The target is a putative helix-turn-helix domain of a bacterial transposase, and the chain considered here may be only one domain of the protein.

Target sequence: MIRAKKVRLRPTEEQEKQLWQSAGTARWIFNWTLKMQEMNHRFSGKFIANNNLRKHITKMKKRPKYAWLNHVSNNIAKQAVKDACDVYKKWFDGQKSFKG

The binder is a nanobody of 126 residues, numbered sequentially along the chain rather than by an antibody scheme.

Starting design: QVQLQESGGGLVQAGGSLTLSCAVSGLTSDNYGVGWFRQAPGKEREFVAAIDLDTDFAYYTDSVKGRFTISRDNAKNTVFLQMNSLKPEDTAVYYCAAADTSRLGFYDYVRGYGYWGQGTQVTVSS

Folding the sequences together gives this model.
Amino acid sequence: MIRAKKVRLRPTEEQEKQLWQSAGTARWIFNWTLKMQEMNHRFSGKFIANNNLRKHITKMKKRPKYAWLNHVSNNIAKQAVKDACDVYKKWFDGQKSFKG
Amino acid sequence: QVQLQESGGGLVQAGGSLTLSCAVSGLTSDNYGVGWFRQAPGKEREFVAAIDLDTDFAYYTDSVKGRFTISRDNAKNTVFLQMNSLKPEDTAVYYCAAADTSRLGFYDYVRGYGYWGQGTQVTVSS
Repeated sequence: MIRAKKVRLRPTEEQEKQLWQSAGTARWIFNWTLKMQEMNHRFSGKFIANNNLRKHITKMKKRPKYAWLNHVSNNIAKQAVKDACDVYKKWFDGQKSFKG
Repeated sequence: QVQLQESGGGLVQAGGSLTLSCAVSGLTSDNYGVGWFRQAPGKEREFVAAIDLDTDFAYYTDSVKGRFTISRDNAKNTVFLQMNSLKPEDTAVYYCAAADTSRLGFYDYVRGYGYWGQGTQVTVSS
């Protein structure tokens, strides 16, 4: 009988909820990174280094308002920042080619 | 209606320090960026520093990095620019500006700062 495995499946429902929260958190980090890149590029004409954005996320995790950012691992947050930076850079490079 | 009022400008000797304040009123949310710009006589207005009011992410132009610090007072909706190790090249009219960041998008770009203060003069003597 595998009833012990089904008892552990009730914790699995909580695990599923946590996975969905982590996906939402990663998406927020991705979108926040794009927002900061676009805003800063318009202000200064420069690109923000991935490390500066990641350091700021680490600082935000310490604030009660953003403690929910801890729903993702550091590796997932790092990847979300990198992916957003890569998307922004490709978009920007595509705009130059199309306009030019 | 977003309104901005700068204060704290003045005359200071090179190597000195000065703190500029920008009182911001009329904000409808935390989805704003607030920044400082400066314009020297005969030059174009240039970006100095900005802070995102939602997340406090701050950015600086290279020439002021390490010398200037932008910050805010959450309780008073005031943004500060702490200027240390001032140089004669920092002489300019300093403007505070705000932009609504809730509508930034990839398919176009930031529409620029929509709200500006009147400016405050900073003069750095040799």

All structures here are computed, and so are the outcomes: each variant is judged by predictions about its interface, not by a measured affinity. The starting design sits on a largely helical surface of the target, running from Trp28 to Ser44 and from Asn52 to Met60, with Ile48, Arg63, Lys65 and Tyr66 contributed by loops. CDR2 lies at the centre. Its Phe57 packs among target residues Trp32, Met36, Ile48, Leu53 and His56, while Thr55 contacts Trp28, Trp32, Met60 and Tyr66 and hydrogen-bonds to Trp32. Around them, binder residues Asp30 and Asp54 form salt bridges with target Lys65, and Asp56 forms one with Arg63. Framework residue Phe47 packs on target Phe43 and Ser44. CDR3 covers the other side, with Leu104 on Lys35, Phe106 on Leu34, Tyr88 and Trp91, and Val110 on Arg42. This is the first working design.

The first variant carries two mutations in CDR2, Asp52Tyr and Phe57Asn. In the working design Asp52 packs on target Met36, and Phe57 fills the space between Trp32, Met36, Ile48, Leu53 and His56. Predicted affinity falls sharply, and the starting design is retained. The model no longer places the binder with confidence, so no new contacts can be described. A likely contributor is the small, polar asparagine, which offers little to such hydrophobic neighbours, though the two mutations are not separated.

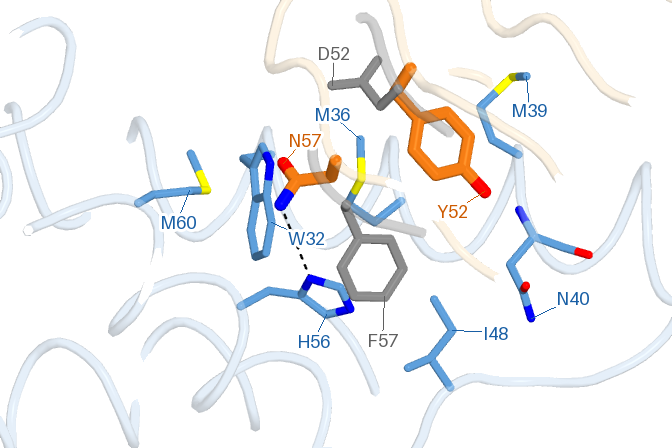
Asp52Tyr and Phe57Asn near target residues Trp32, Met36, Ile48 and His56, with the old side chains in gray, the new ones in orange and the target in blue. Dashes in these pictures mark polar contacts in a single prediction; the discussion ignores those that don't recur across predictions.

The next variant combines Phe57Leu with Leu104Gln in CDR3. Phe57 has the contacts just described, and Leu104 lies against target Lys35. The pair is predicted to impair binding severely, and the working design stands. Again the model gives no dependable placement of either residue. Leucine is smaller than phenylalanine and lacks its aromatic ring, which may matter beside Trp32 and His56, but the share due to Leu104Gln is unknown.

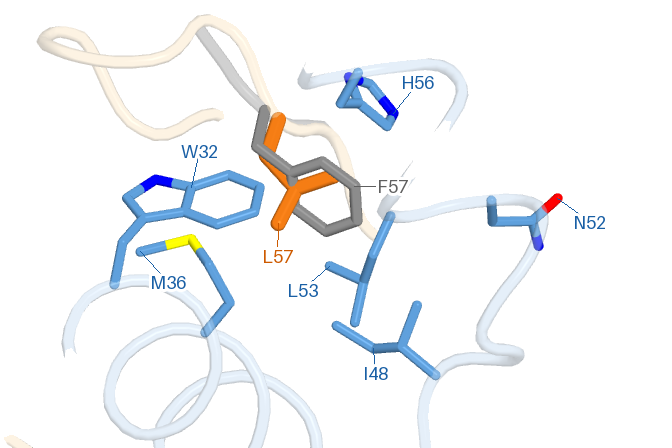
Phe57Leu, shown with target residues Trp32, Met36, Ile48, Leu53 and His56.

Thr55Ile and Tyr107Phe follow, again on the starting design. Thr55 touches target Trp28, Trp32, Met60 and Tyr66, hydrogen-bonds to Trp32, and makes a backbone hydrogen bond to His56. Tyr107, in CDR3, has no steady contact with the target. The variant comes out far behind in the prediction and is not carried forward. Its binding pose is too uncertain to read. Isoleucine is close to threonine in size but has no hydroxyl, so loss of the hydrogen bond to Trp32 is a plausible part of the cause.

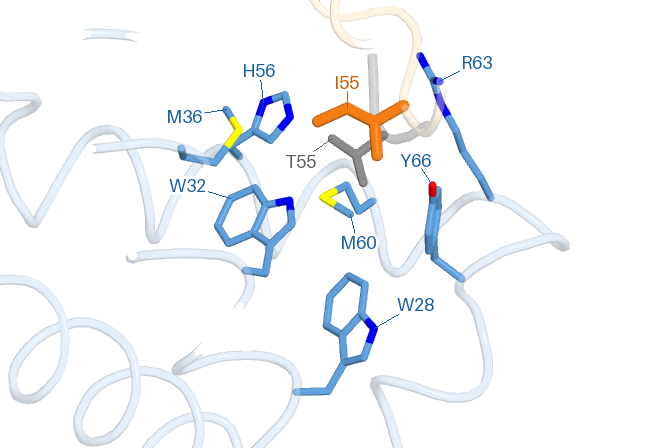
Thr55Ile among target residues Trp28, Trp32, His56, Met60 and Tyr66.

Asn31Lys and Asp56Thr alter the polar edge of the site. Asn31, in CDR1, only grazes target Lys35, whereas Asp56 forms a salt bridge with Arg63. The prediction hardly moves, and the starting design remains the working design. Lys31 has no steady contact, Thr56 makes only slight contact with His56 and Arg63, and Val110 no longer packs on Arg42. The salt bridge therefore appears to add little by itself, unless Asn31Lys compensates for its loss.

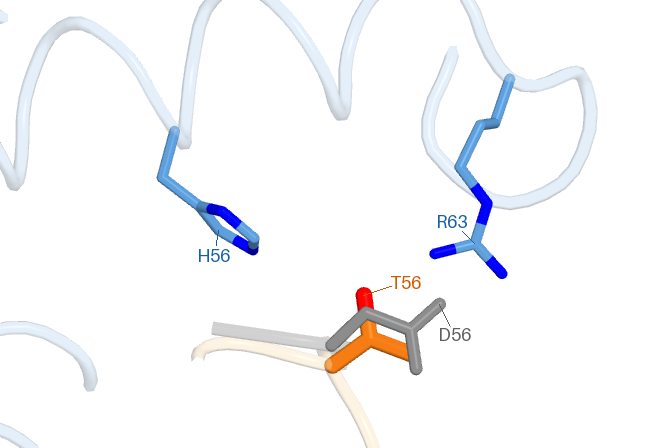
Asp56Thr beside target residues His56 and Arg63.

In CDR3, Tyr107Thr is combined with Tyr109Pro. Tyr107 makes no steady contact, and Tyr109 lightly touches target Glu38 and Arg42. This variant is predicted to improve binding by a plain margin, and both mutations enter the working design. Thr107 still touches nothing steadily, and Pro109 only brushes Arg42. Nearby, Tyr113 now packs on Arg42, while Phe106 gives up its contact with Tyr88. These modest shifts do not clearly explain the gain, nor do they show which mutation brings it.

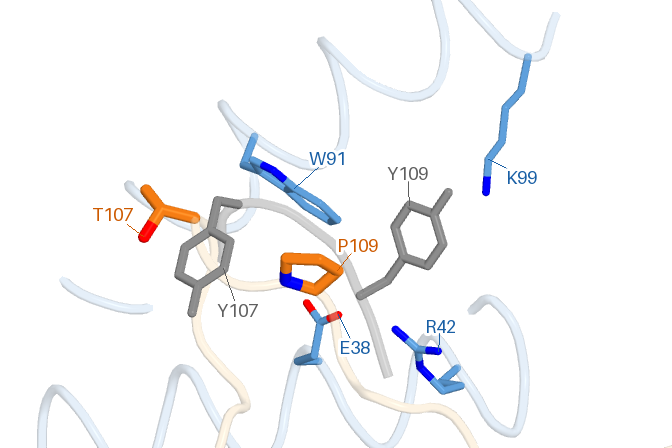
Tyr107Thr and Tyr109Pro near target residues Glu38, Arg42 and Trp91.

On this new working design, Phe57Trp is tried with Val110Asp. Phe57 now also reaches target Asn52, in addition to its earlier partners, and Val110 packs on Glu38 and Arg42. The double mutation is predicted to destabilize the complex strongly, and the working design is unchanged. Trp57 keeps every listed contact of the phenylalanine, including the backbone hydrogen bond to His56, but Asp110 has no steady contact. The visible loss is thus at position 110, where a small charged side chain replaces a hydrophobic one, although a cost from the bulkier tryptophan cannot be excluded.

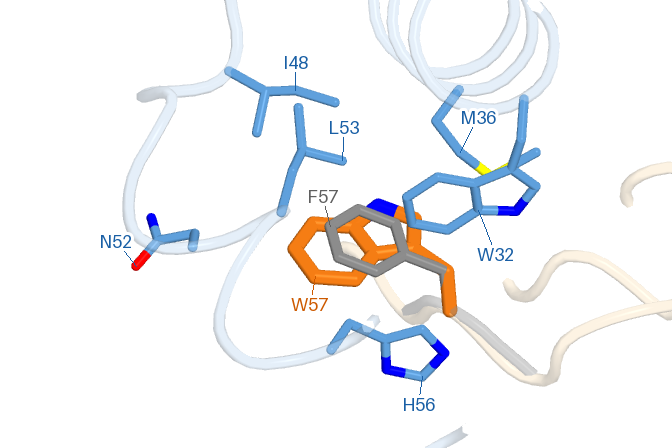
Phe57Trp, shown with target residues Trp32, Met36, Ile48, Asn52, Leu53 and His56.

Asn31Tyr and Thr55Gln come next. Asn31 now hydrogen-bonds to target Lys35, and Thr55 keeps its packing on Trp28, Trp32, Met60 and Tyr66 as well as its hydrogen bonds. Predicted affinity drops by a large margin, so the pair is set aside. No reliable pose remains from which to read new contacts. Glutamine is polar, as threonine is, but longer, so it may not fit the space that threonine occupies; Asn31Tyr could also contribute.

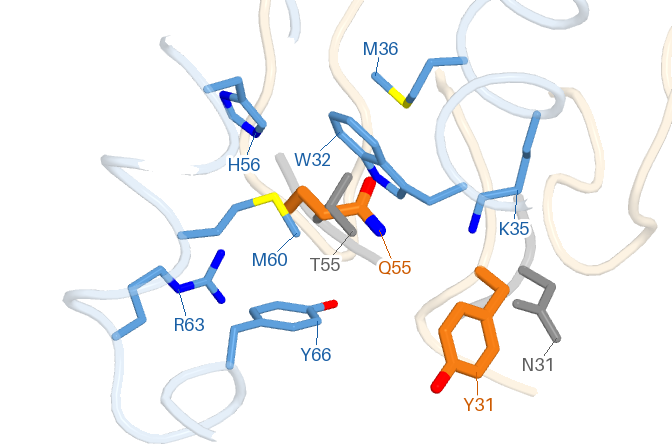
Asn31Tyr and Thr55Gln near target residues Trp32, Lys35, His56, Met60 and Tyr66.

Phe57Leu returns, this time with Val110Trp. Phe57 packs on target Trp32, Met36, Ile48, Asn52, Leu53 and His56, and Val110 on Glu38 and Arg42. The variant falls plainly behind in the prediction, and the working design stays as it is. Leu57 holds on to Trp32, Met36 and His56 but loses Ile48, Asn52 and Leu53, as would be expected of a smaller side chain. Trp110 merely grazes Arg42, so both positions lose contact and the blame cannot be divided.

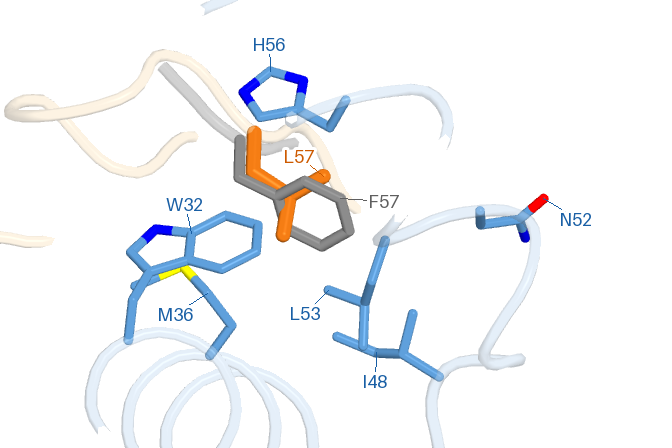
Phe57Leu, this time alongside Val110Trp, with target residues Trp32, Met36, Ile48, Asn52, Leu53 and His56.

Two aromatic residues become arginines in Tyr59Arg and Phe106Arg. Tyr59, in CDR2, packs on target Met39, Asn40 and Ile48 and hydrogen-bonds to the backbone of Met36. Phe106 packs on Val87 and Trp91 and makes a backbone hydrogen bond to Trp91. Together the mutations are predicted to stabilize the complex by a large margin, and both are carried forward. Yet Arg59 only skims Asn40, Ile48 and Asn52, and Arg106 lies near the like-charged Arg42. Elsewhere, Leu104 gains Leu34, and Asp108 and Val110 gain backbone hydrogen bonds to Arg42, while Tyr113 loses Phe43. The new backbone bonds may help, but the arginines' own contacts do not explain so large a gain.

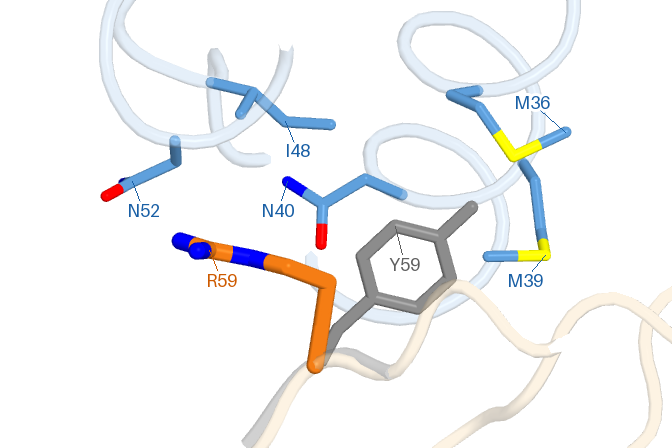
Tyr59Arg, shown with target residues Met36, Met39, Asn40, Ile48 and Asn52.

Gly35Glu and Phe57Pro are then introduced into the working design. Gly35, in CDR1, lies just within reach of target Phe43, and Phe57 packs on Trp32, Met36, Ile48, Leu53 and His56. The variant is predicted to be very harmful and goes no further. Its placement on the target is lost to confident modelling. Proline lacks the large aromatic side chain that fills this site, which probably contributes, but a charged glutamate near Phe43 may be costly too.

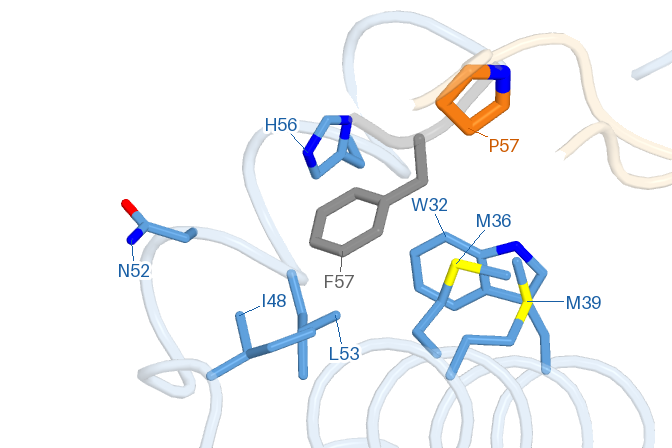
Phe57Pro among target residues Trp32, Met36, Ile48, Leu53 and His56.

Ile51Gln and Asp52Thr, both in CDR2, are tested next. Ile51 has slight contact with target Met39, and Asp52 packs on Met36 and Met39. Predicted affinity declines steeply, leaving the working design in place. Thr52 keeps both methionine contacts, and Gln51 loses only a weak one. Farther away, Asn31 loses its hydrogen bond to Lys35 and Asp100 its backbone hydrogen bond to Arg42, while Asp62 gains a salt bridge with Lys46. The contacts at the mutated positions do not account for the size of the fall.

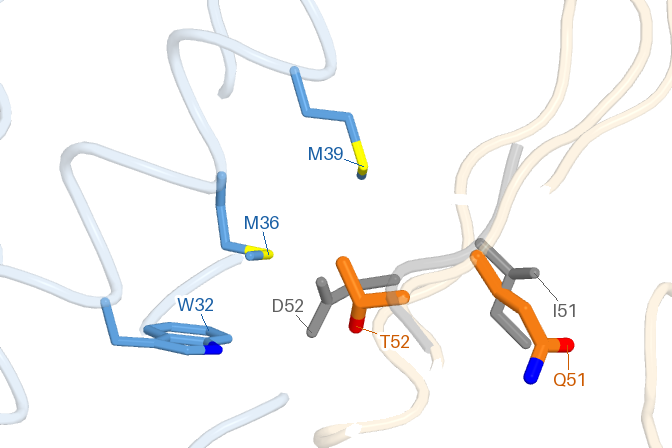
Ile51Gln and Asp52Thr near target residues Trp32, Met36 and Met39.

Asp54Glu is paired with Asp108Tyr. Each aspartate makes a backbone hydrogen bond, Asp54 to target Tyr66 and Asp108 to Arg42. The pair comes out plainly behind, and the working design is kept. Glu54 retains the bond to Tyr66 and adds a salt bridge with Lys35, but Tyr108 has no steady contact. Val110 also loses its backbone hydrogen bond to Arg42 and its packing on Phe43. The added salt bridge evidently does not offset the other changes in the prediction.

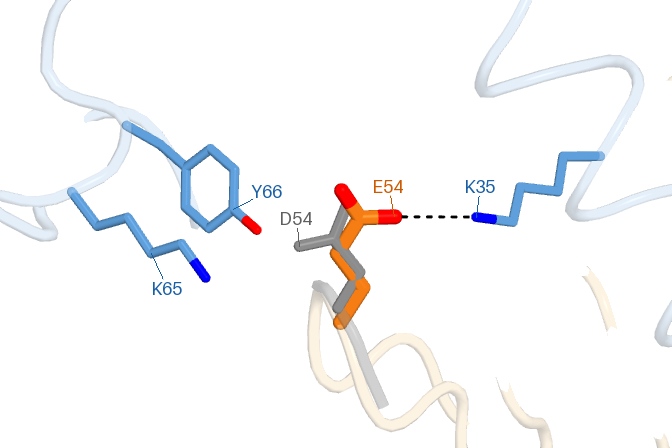
Asp54Glu, shown with target residues Lys35, Lys65 and Tyr66.

Asp100Leu and Thr101Val change two neighbouring CDR3 residues. Asp100 makes a backbone hydrogen bond to target Arg42, and Thr101 packs on Met39. The variant is predicted to be harmless, with no meaningful change, and the working design is retained. Leu100 and Val101 preserve both contacts, though Gly105 loses a backbone hydrogen bond to Glu38. Since the bond at position 100 comes from the backbone, it can plausibly survive a change of side chain.

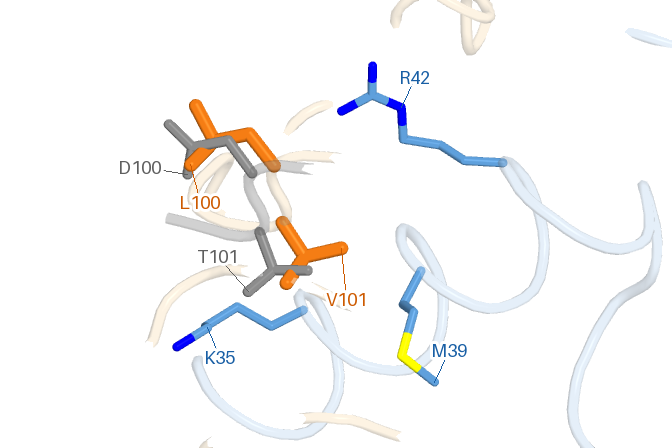
Asp100Leu and Thr101Val beside target residues Lys35, Met39 and Arg42.

Phe57Tyr is tried with Pro109Ser. Phe57 keeps its packing on target Trp32, Met36, Ile48, Leu53 and His56, and Pro109 grazes Arg42. The prediction is practically level with the working design, which is not replaced. Tyr57 keeps all the contacts of the phenylalanine and adds packing and a hydrogen bond to Asn52; Ser109 still grazes Arg42. Tyrosine resembles phenylalanine in size and aromaticity, which probably explains why it is tolerated.

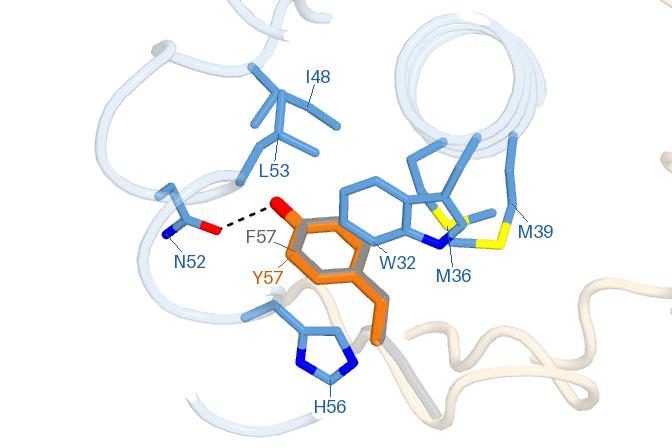
Phe57Tyr among target residues Trp32, Met36, Ile48, Asn52, Leu53 and His56.

Thr55Asp is combined with Ala97Met in CDR3. Thr55 packs on target Trp28, Trp32, Met60 and Tyr66 and hydrogen-bonds to Trp32 and, through its backbone, to His56. Ala97 is only in light contact with Phe43. The variant is predicted to weaken binding greatly and is dropped. Asp55 keeps the hydrogen bond to Trp32 and the contact with Tyr66 but loses the rest, while Met97 packs on Phe43. Asp56 also loses its salt bridge with Arg63. A charged side chain probably suits the surroundings of Trp28 and Met60 poorly.

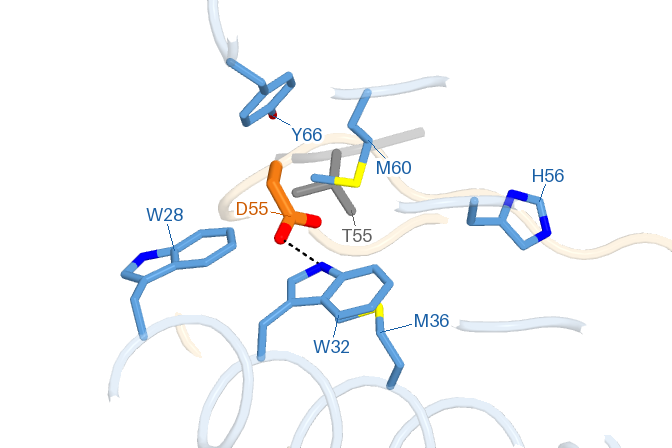
Thr55Asp near target residues Trp28, Trp32, His56, Met60 and Tyr66.

Phe57Ile and Ala99Tyr are the next pair. Phe57 has its usual partners, from target Trp32 to His56, and Ala99 packs on Phe43. The result is far behind the working design, which remains unchanged. Neither new residue can be placed with confidence. Isoleucine is hydrophobic but smaller than phenylalanine and not aromatic, a likely drawback here, while the much larger Tyr99 may also disturb the fit.

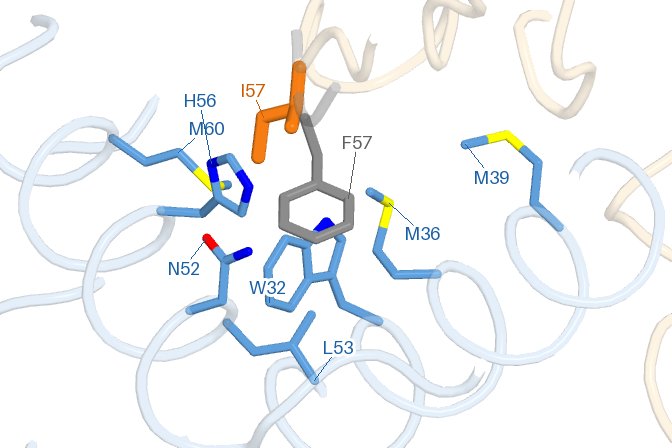
Phe57Ile, tested with Ala99Tyr, near target residues Trp32, Met36, Leu53 and His56.

Phe57Ile appears again, now with Gly33Ala. Gly33, in CDR1, has slight contact with target Met39 and Phe43, and Phe57 occupies the same site as before. Binding is predicted to be heavily impaired, and the working design holds. The pose is once more too uncertain to interpret. The same loss of size and aromaticity at position 57 is a reasonable suspect, although Gly33Ala is not tested separately.

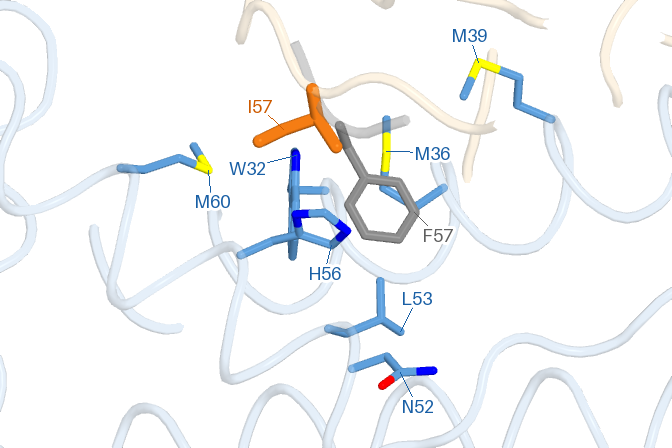
Phe57Ile, tested with Gly33Ala, near target residues Trp32, Met36, Leu53 and His56.

Arg59Tyr restores the original residue at position 59 and is joined by Tyr113Lys in CDR3. Arg59 lightly touches target Asn40, Ile48 and Asn52, and Tyr113 brushes Arg42. The variant is predicted to bind plainly less well, and the mutations are not adopted. Tyr59 packs on Asn40 and Ser44, but Lys113 has no steady contact, and Asp108 and Val110 lose their backbone hydrogen bonds to Arg42. A second positive charge near Arg42 may be unfavourable, but the role of position 59 remains unresolved.

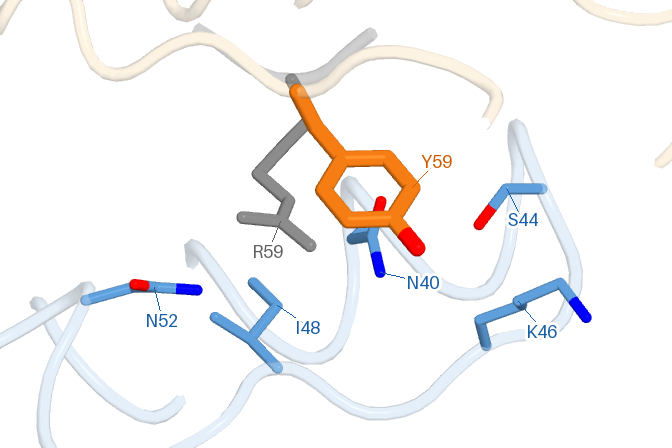
Arg59Tyr, shown with target residues Asn40, Ser44, Ile48 and Asn52.

The best design overall is therefore the one that carries Tyr59Arg, Phe106Arg, Tyr107Thr and Tyr109Pro. It is predicted to bind far better than the starting design, and its modelled interface is confident.

Best design: QVQLQESGGGLVQAGGSLTLSCAVSGLTSDNYGVGWFRQAPGKEREFVAAIDLDTDFARYTDSVKGRFTISRDNAKNTVFLQMNSLKPEDTAVYYCAAADTSRLGRTDPVRGYGYWGQGTQVTVSS

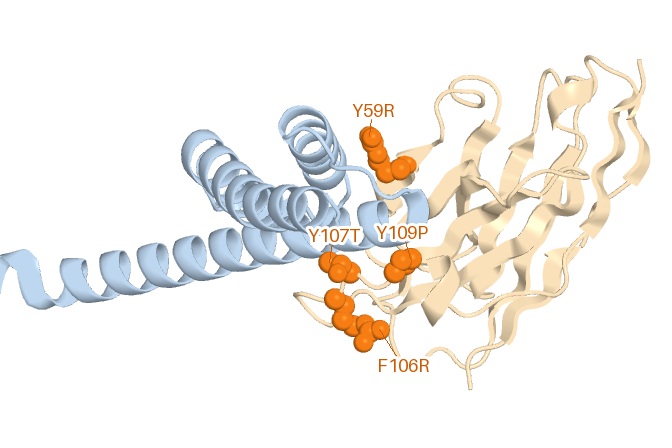
The whole complex, with the target in pale blue, the binder in pale orange and the side chains that differ from the starting design as orange spheres.

The predictions favour a binder that places a large aromatic side chain at position 57, among target residues Trp32, Met36, Ile48, Leu53 and His56. Phenylalanine serves there and tyrosine appears equivalent, whereas every variant with leucine, isoleucine, asparagine or proline falls behind; tryptophan keeps the contacts but is tested only beside Val110Asp. Position 55 favours a small, polar, uncharged residue. Threonine meets Trp28, Trp32, Met60 and Tyr66, and isoleucine, glutamine and aspartate all accompany large predicted losses, though always with a second mutation. At position 110, valine against Arg42 and Phe43 looks preferable to aspartate or tryptophan, with the same reservation. Around Phe43, the small residues at positions 33, 35 and 99 are best left alone, since each replacement appears in a variant that fares far worse, always with a change at Phe57. Backbone hydrogen bonds to Arg42 from positions 100, 108 and 110 recur in the best design, and position 100 seems to accept a different side chain. Acidic residues can pair with the target's lysines and arginines, but neither the loss of the Asp56 salt bridge nor the gain of one at Glu54 brings a predicted advantage. Arginines at positions 59 and 106 are favoured as a pair, for reasons the contacts leave open, as are threonine at 107 and proline at 109. What to avoid, above all, is shrinking the aromatic residue at position 57 or placing charge at position 55.